Client: The target is bacterial acyl carrier protein: MNRSEIEATVKKIIVDKLGREESAITPEANFTADLGADSLDTVELIMEFEKQFNLNIPDTEAQNIQTVGDAINYIEANLK

The starting minibinder is: PSRGNIGAMKRLGLEDQDRIDWLMRNVRSEESKRLLEEAFGLAVDAARFASSEEAGDDRLFEEHMDGLREVAAVVRAAEAEVARARASQ

This is the structural model for those sequences.
């Protein structure tokens, strides 16, 4: 998967879980501050990223994923 | 579930306990207090499960995730109650 494909999938997951407009889902958008995710939402987003991309994301690393760009960067760096 | 998912469940359960303690001291209705007490139990159960030898069981993990979803709904409603009460001061 290239970065553009990763971004499209990440955006779809975020729309499905958080219900935000796709135009609001920019690389700079913070899940909690900008997209309104609560703590449960962030945990469930990480679980869905793991599932869709076939990854393991330790909770310590998951806590450093704060923006959409952070998620895309992590996934891109860890895809096999 | 992954080790990361188990760790996240434990953290979330502990955070929810702290959040519920605050809400129980700040909501006014007895119905909200009753719901928060039940949610507190669910948060305790999830954190305890995440620390147990059974934490790797997918079915039990999903059951405790369902509990945390109920906690989130109760917390959201209680937060809205507190916000409404403060706006009316």
């Amino acid at each position: 998967m290239n970065r553009s494909e990763i971004e499209a999938t990440v955006k779809k997951i975020i729309v499905d879980k958080l219900g935000r407009e796709e135009s609001a889902i920019t690389p700079e958008a913070n899940f909690t501050a900008d997209l309104g995710a609560d703590s449960l939402d962030t945990v469930e987003l990480i679980m869905e990223f793991e599932k869709q991309f076939n990854l393991n994301i330790p909770d310590t690393e998951a806590q450093n994923i704060q923006t959409v760009g952070d998620a895309i960067n992590y996934i891109e760096a860890n895809l096999k | 579930p992954s080790r990361g998912n188990i760790g996240a469940m434990k953290r979330l359960g502990l955070e929810d306990q702290d959040r519920i303690d605050w809400l129980m001291r700040n909501v006014r209705s007895e119905e909200s207090k009753r719901l928060l007490e039940e949610a507190f139990g669910l948060a305790v159960d999830a954190a305890r499960f995440a620390s147990s030898e059974e934490a790797g069981d997918d079915r039990l993990f999903e059951e405790h995730m369902d509990g945390l979803r109920e906690v989130a709904a109760v917390v959201r409603a209680a937060e809205a109650e507190v916000a409404r009460a403060r706006a009316s001061q």

Consultant: Every structure here is a model, and every effect on binding is predicted rather than measured.

Client: The first step is R11T+A72L. Which binds more strongly, this variant or the starting design?

Consultant: The starting design, by a wide predicted margin. Its Arg11 forms a salt bridge with target Asp59 and rests against target Gln63, while its Ala72 meets target Leu40. The variant cannot be placed reliably. Threonine gives up the charge and leucine may crowd the interface, but their effects cannot be separated.

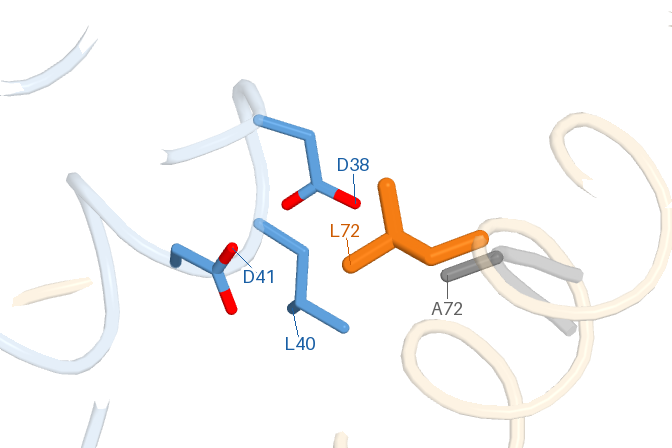
A72L near target Asp38, Leu40 and Asp41, overlaid on the earlier pose, with the old side chain gray, the new one orange and target residues blue. The close-ups each come from a single predicted structure, whose polar contacts are dashed; the discussion ignores those that don't recur across predictions.

Client: If L12Y were the only difference, would binding remain the same?

Consultant: No, it is predicted to fall sharply. Leu12, on the binder's first helix, nestles against target Ser39, Leu40 and Val43. With tyrosine, no dependable complex emerges. Its rigid ring and polar hydroxyl may fit poorly on this small, mostly hydrophobic patch.

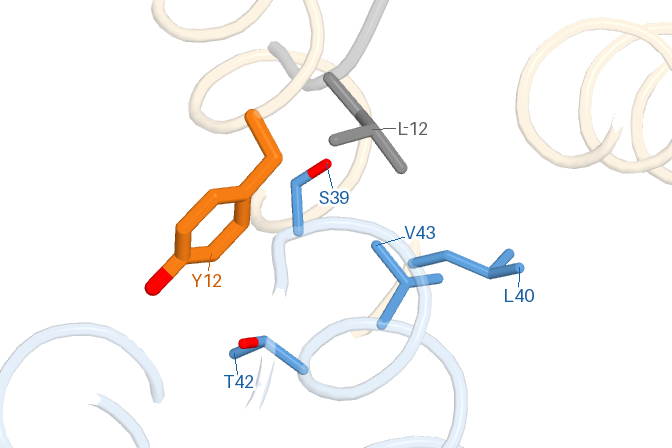
L12Y beside target Ser39, Leu40, Thr42 and Val43.

Client: Would L12M be worth keeping?

Consultant: No, predicted binding declines steeply. Methionine is hydrophobic and flexible, yet it too leaves the binder's placement uncertain. Together with tyrosine, this suggests that the patch around target Leu40 and Val43 prefers leucine's compact, branched shape.

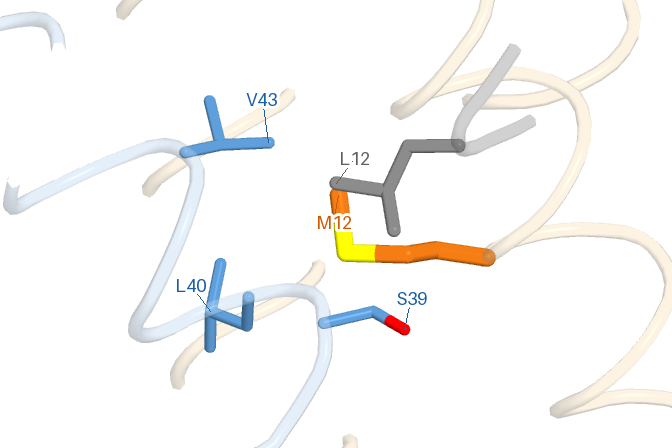
L12M beside target Ser39, Leu40 and Val43.

Client: Is N5H+R19I+R69E a gain, a loss or neutral?

Consultant: A large predicted loss. In the incumbent, Asn5 hydrogen-bonds to target Glu50, Arg19 grazes target Ser39, and Arg69 lies against target Leu40 while pairing with target Glu44. The variant has no trustworthy bound arrangement. Glutamate at binder position 69 would face another negative charge, a plausible cause, though the other changes may contribute.

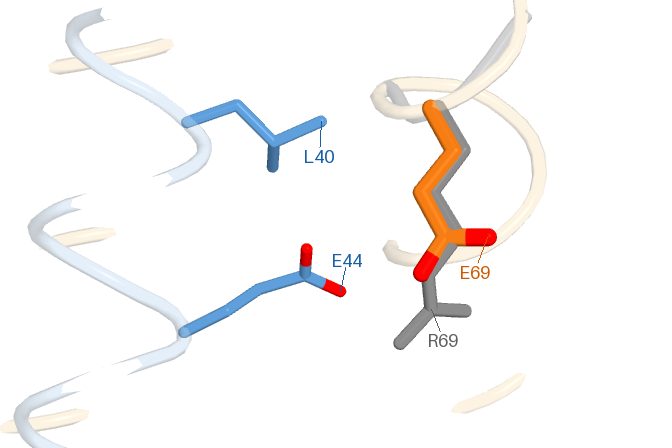
R69E near target Leu40 and Glu44, overlaid on the earlier pose.

Client: Would N5K disrupt binding?

Consultant: Yes, severely, according to the prediction. Lysine might seem a natural partner for target Glu50, but replacing binder Asn5 leaves no convincing complex. I infer that the short amide's hydrogen-bonding geometry matters more here than an opposite charge.

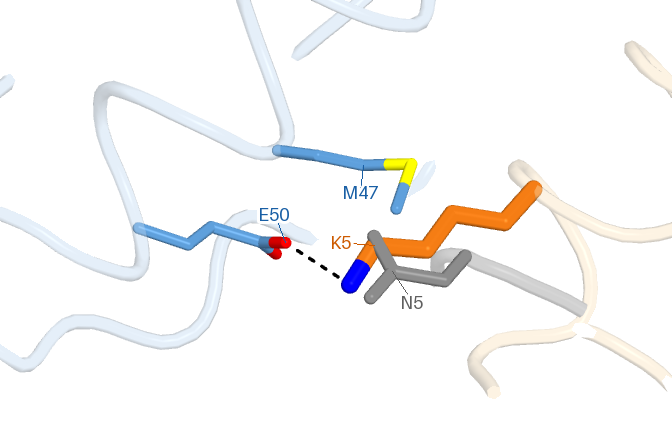
N5K beside target Met47 and Glu50.

Client: Is A72N harmful or helpful?

Consultant: Helpful, the model suggests. Ala72, on the binder's third helix, sits against target Leu40. Asparagine keeps that contact and adds a hydrogen bond to Asp38 in a target loop. A small amide seems well suited to this boundary between hydrophobic and acidic surface. The variant becomes the incumbent.

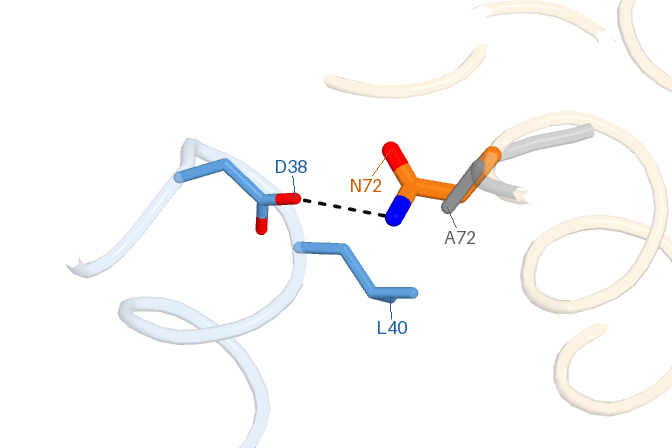
A72N beside target Asp38 and Leu40.

Client: How does A8I+R76K rank against that incumbent?

Consultant: The incumbent is predicted to bind far more strongly. Its Ala8 fits against target Val43, and its Arg76 forms a salt bridge with target Asp38. The variant's position on the target is unresolved. Since lysine preserves the charge, crowding by isoleucine is my main suspicion, but this step does not isolate it.

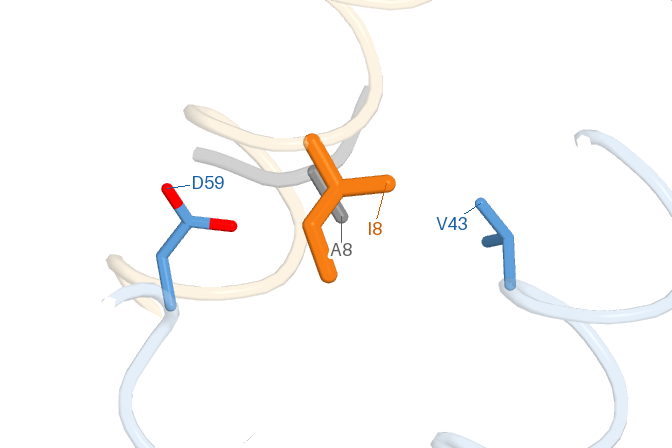
A8I beside target Val43 and Asp59.

Client: If G4Q+L12F+E15A were all that differed, would binding stay the same?

Consultant: No, it is expected to drop greatly. Binder Gly4 skims the target loop at Ile57, Pro58 and Asp59, binder Leu12 contacts target Ser39 and Leu40, and binder Glu15 just reaches that serine. The new contacts cannot be read with confidence. Phenylalanine may share the shape problem of the other leucine replacements, and glutamine may crowd the loop.

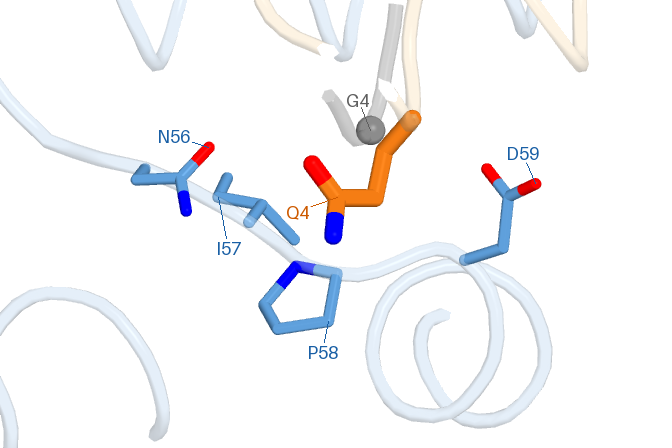
G4Q beside target Asn56, Ile57, Pro58 and Asp59.

Client: Would N5L+L68E+N72K be worth adopting?

Consultant: No, computed binding is much weaker. The changes remove the binder amides that hydrogen-bond to target Glu50 and Asp38, and put a charge where binder Leu68 brushes the hydrophobic target Leu40. Any of these could hurt, and no reliable structure is available to distinguish them.

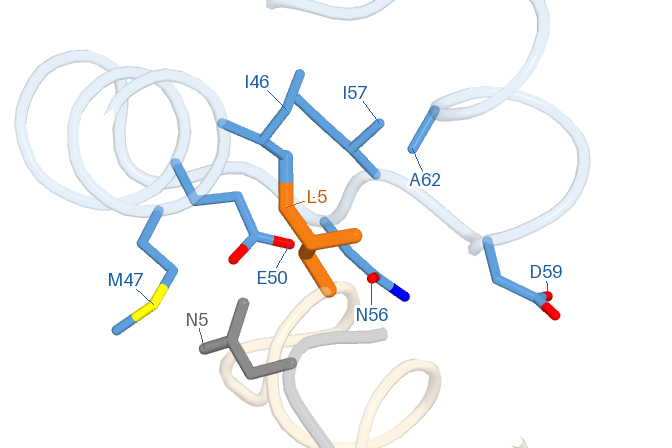
N5L amid target Ile46, Met47, Glu50 and nearby residues.

Client: How would you label M65I: gain, loss or neutral?

Consultant: Loss, and a large one in the prediction. Met65, on the binder's third helix, rests against target Met47, whereas isoleucine only grazes target Leu40 and Glu44. New contacts from binder Ala8 to target Asp59 and from binder Leu68 to target Leu40 do not compensate. Methionine's longer, flexible chain probably reaches a surface that isoleucine cannot.

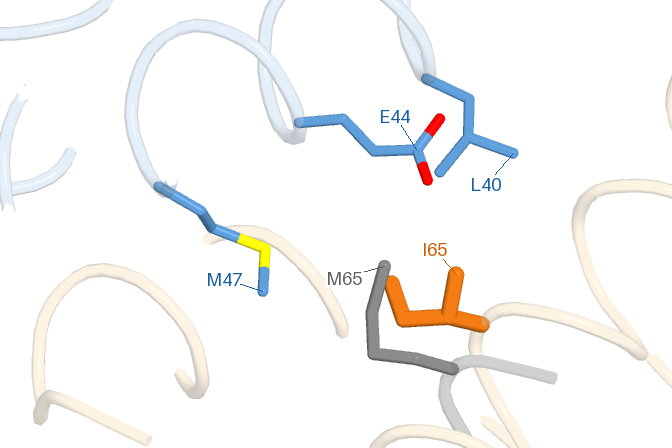
M65I beside target Leu40, Glu44 and Met47.

Client: Would A8G+R11H disrupt binding?

Consultant: Yes, modelled binding is badly disrupted. Binder Gly8 retains only a glancing contact with target Val43, and binder His11 loses arginine's hold on target Asp59 and Gln63. Hydrogen bonds also vanish from binder Ser2 and Asn5 to target Glu50, and from binder Asn72 to target Asp38. Other contacts appear, including one from the binder's Gly7 backbone to target Asp59, suggesting that the interface shifts into a poorer fit.

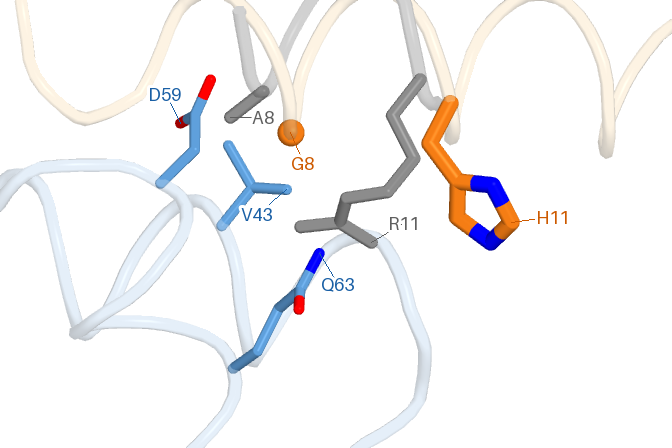
A8G+R11H beside target Val43, Asp59 and Gln63.

Client: Is G7Q+D16K+R76K harmful or helpful?

Consultant: Helpful, by prediction. Binder Gln7 settles against target Asp59, which glycine hardly reached. Binder Lys16 hydrogen-bonds to target Ser39, where aspartate had no lasting contact. Binder Lys76 keeps the salt bridge to target Asp38 and also presses against it. The more positive overall charge may suit this acidic target too. No single change can take the credit, and all three carry forward.

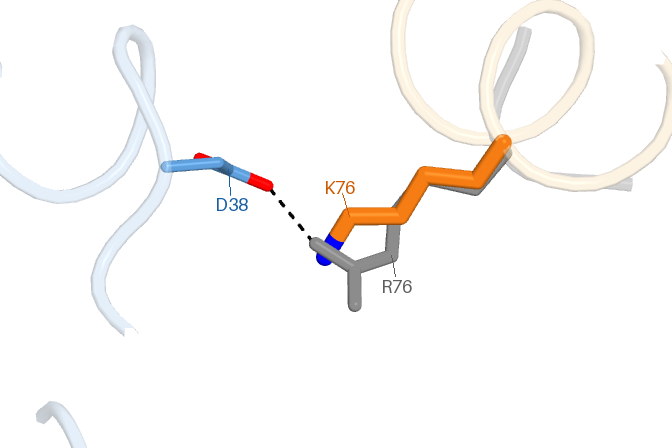
R76K beside target Asp38.

Client: Which binds more strongly, R11D+E15R or the incumbent?

Consultant: The incumbent, by a large computed margin. Its Arg11 pairs with target Asp59, and its Glu15 now hydrogen-bonds to target Ser39. The variant replaces both and finds no credible placement. Aspartate would probably repel target Asp59, though losing the bond to the serine may also matter.

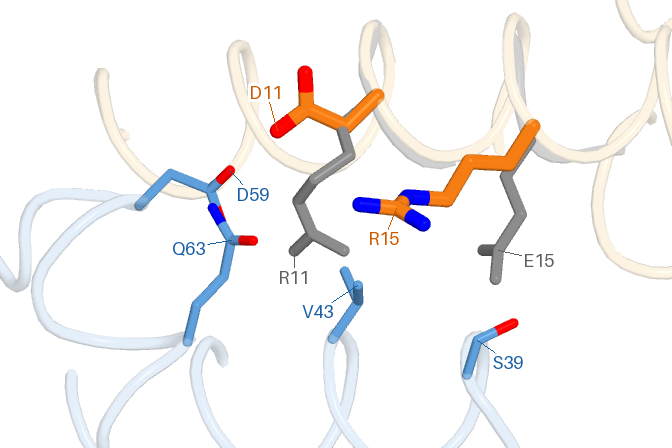
R11D+E15R near target Ser39, Val43, Asp59 and Gln63, overlaid on the earlier pose.

Client: With only K16M+R59E changed, would binding remain the same?

Consultant: No, it is predicted to increase. Binder Met16 gives up lysine's hydrogen bond to target Ser39, and binder position 59 has no persistent target contact as either arginine or glutamate. Elsewhere, binder Met65 regains its contact with target Met47. The contacts at the changed positions do not explain the gain, which may be indirect. Both changes join the incumbent.

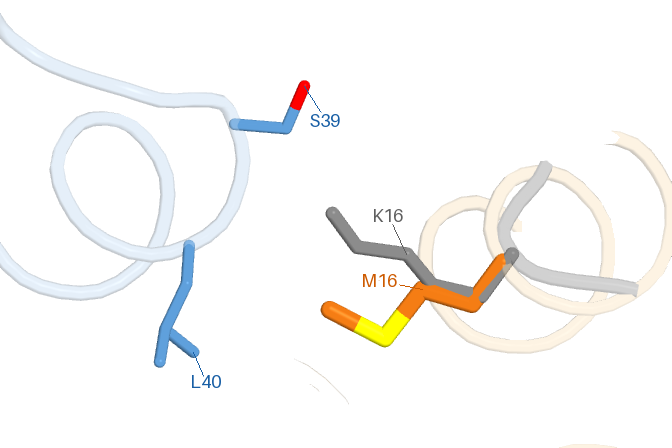
K16M near target Ser39 and Leu40.

Client: Would Q7G+M16D+N72A be worth keeping?

Consultant: No, predicted binding declines heavily when these starting residues return. Binder Gln7 lies against target Asp59 and hydrogen-bonds to its backbone, while glycine scarcely touches it. Binder Ala72 still meets target Leu40 but loses the hydrogen bond to target Asp38. Binder position 16 has no stable contact either way. The links from binder Glu15 to target Ser39 and from binder Lys76 to target Asp38 also disappear, so these polar contacts may support one another.

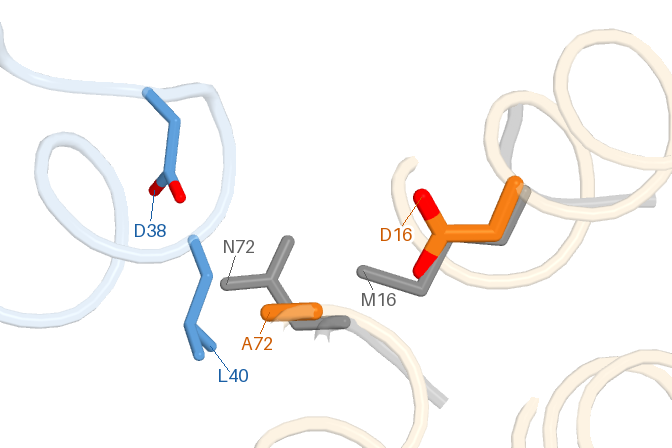
M16D+N72A shown with target Asp38 and Leu40.

Client: Is R19Q a gain, a loss or neutral?

Consultant: Neutral, as modelled. Binder Arg19 only brushes target Ser39, and glutamine makes no sustained contact. Binder Glu15 loses its hydrogen bond to that serine at little apparent cost, suggesting that this bond is dispensable. The incumbent stays.

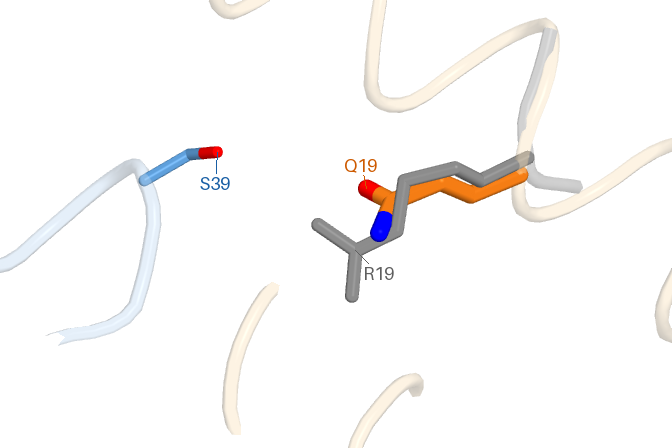
R19Q near target Ser39.

Client: Which design comes out best overall?

Consultant: The one carrying G7Q+D16M+R59E+A72N+R76K, predicted to bind far better than the start and with a confidently modelled interface: PSRGNIQAMKRLGLEMQDRIDWLMRNVRSEESKRLLEEAFGLAVDAARFASSEEAGDDELFEEHMDGLREVNAVVKAAEAEVARARASQ

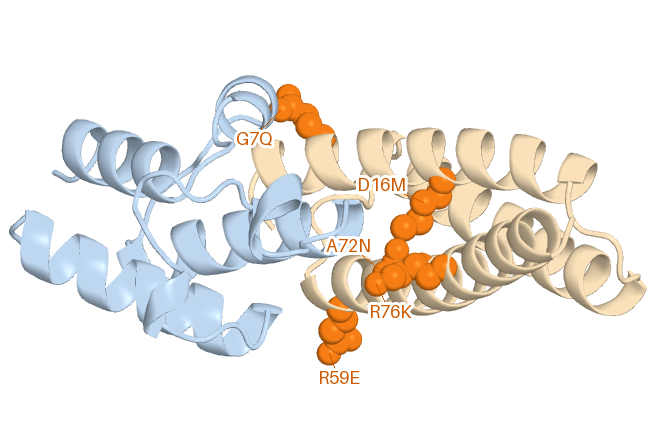
The final complex, with the target pale blue, the binder pale orange and side chains that differ from the start as orange spheres.

Client: What does this target want from a binder?

Consultant: The predictions favor a closely fitted hydrophobic center. Binder Ala8 and Leu12 cover target Val43 and Leu40, while binder Phe61 and Met65 meet target Met47. Shape appears to count: leucine beats tyrosine and methionine at binder position 12, and methionine beats isoleucine at 65.

Around that center, they favor partners for the target's acids. Binder Arg11, Arg69 and Lys76 supply positive charges for target Asp59, Glu44 and Asp38, respectively. The amides of binder Asn5, Gln7 and Asn72 hydrogen-bond to the target's Glu50, Asp59 backbone and Asp38, and binder Ser2 also engages target Glu50.

On the binder, they argue against aromatic rings at position 12 and against trading Asn5 for lysine merely to match a charge. Resizing Ala8, replacing Arg11 and putting an acid at position 69 also look unfavorable, though that evidence comes only from combined changes.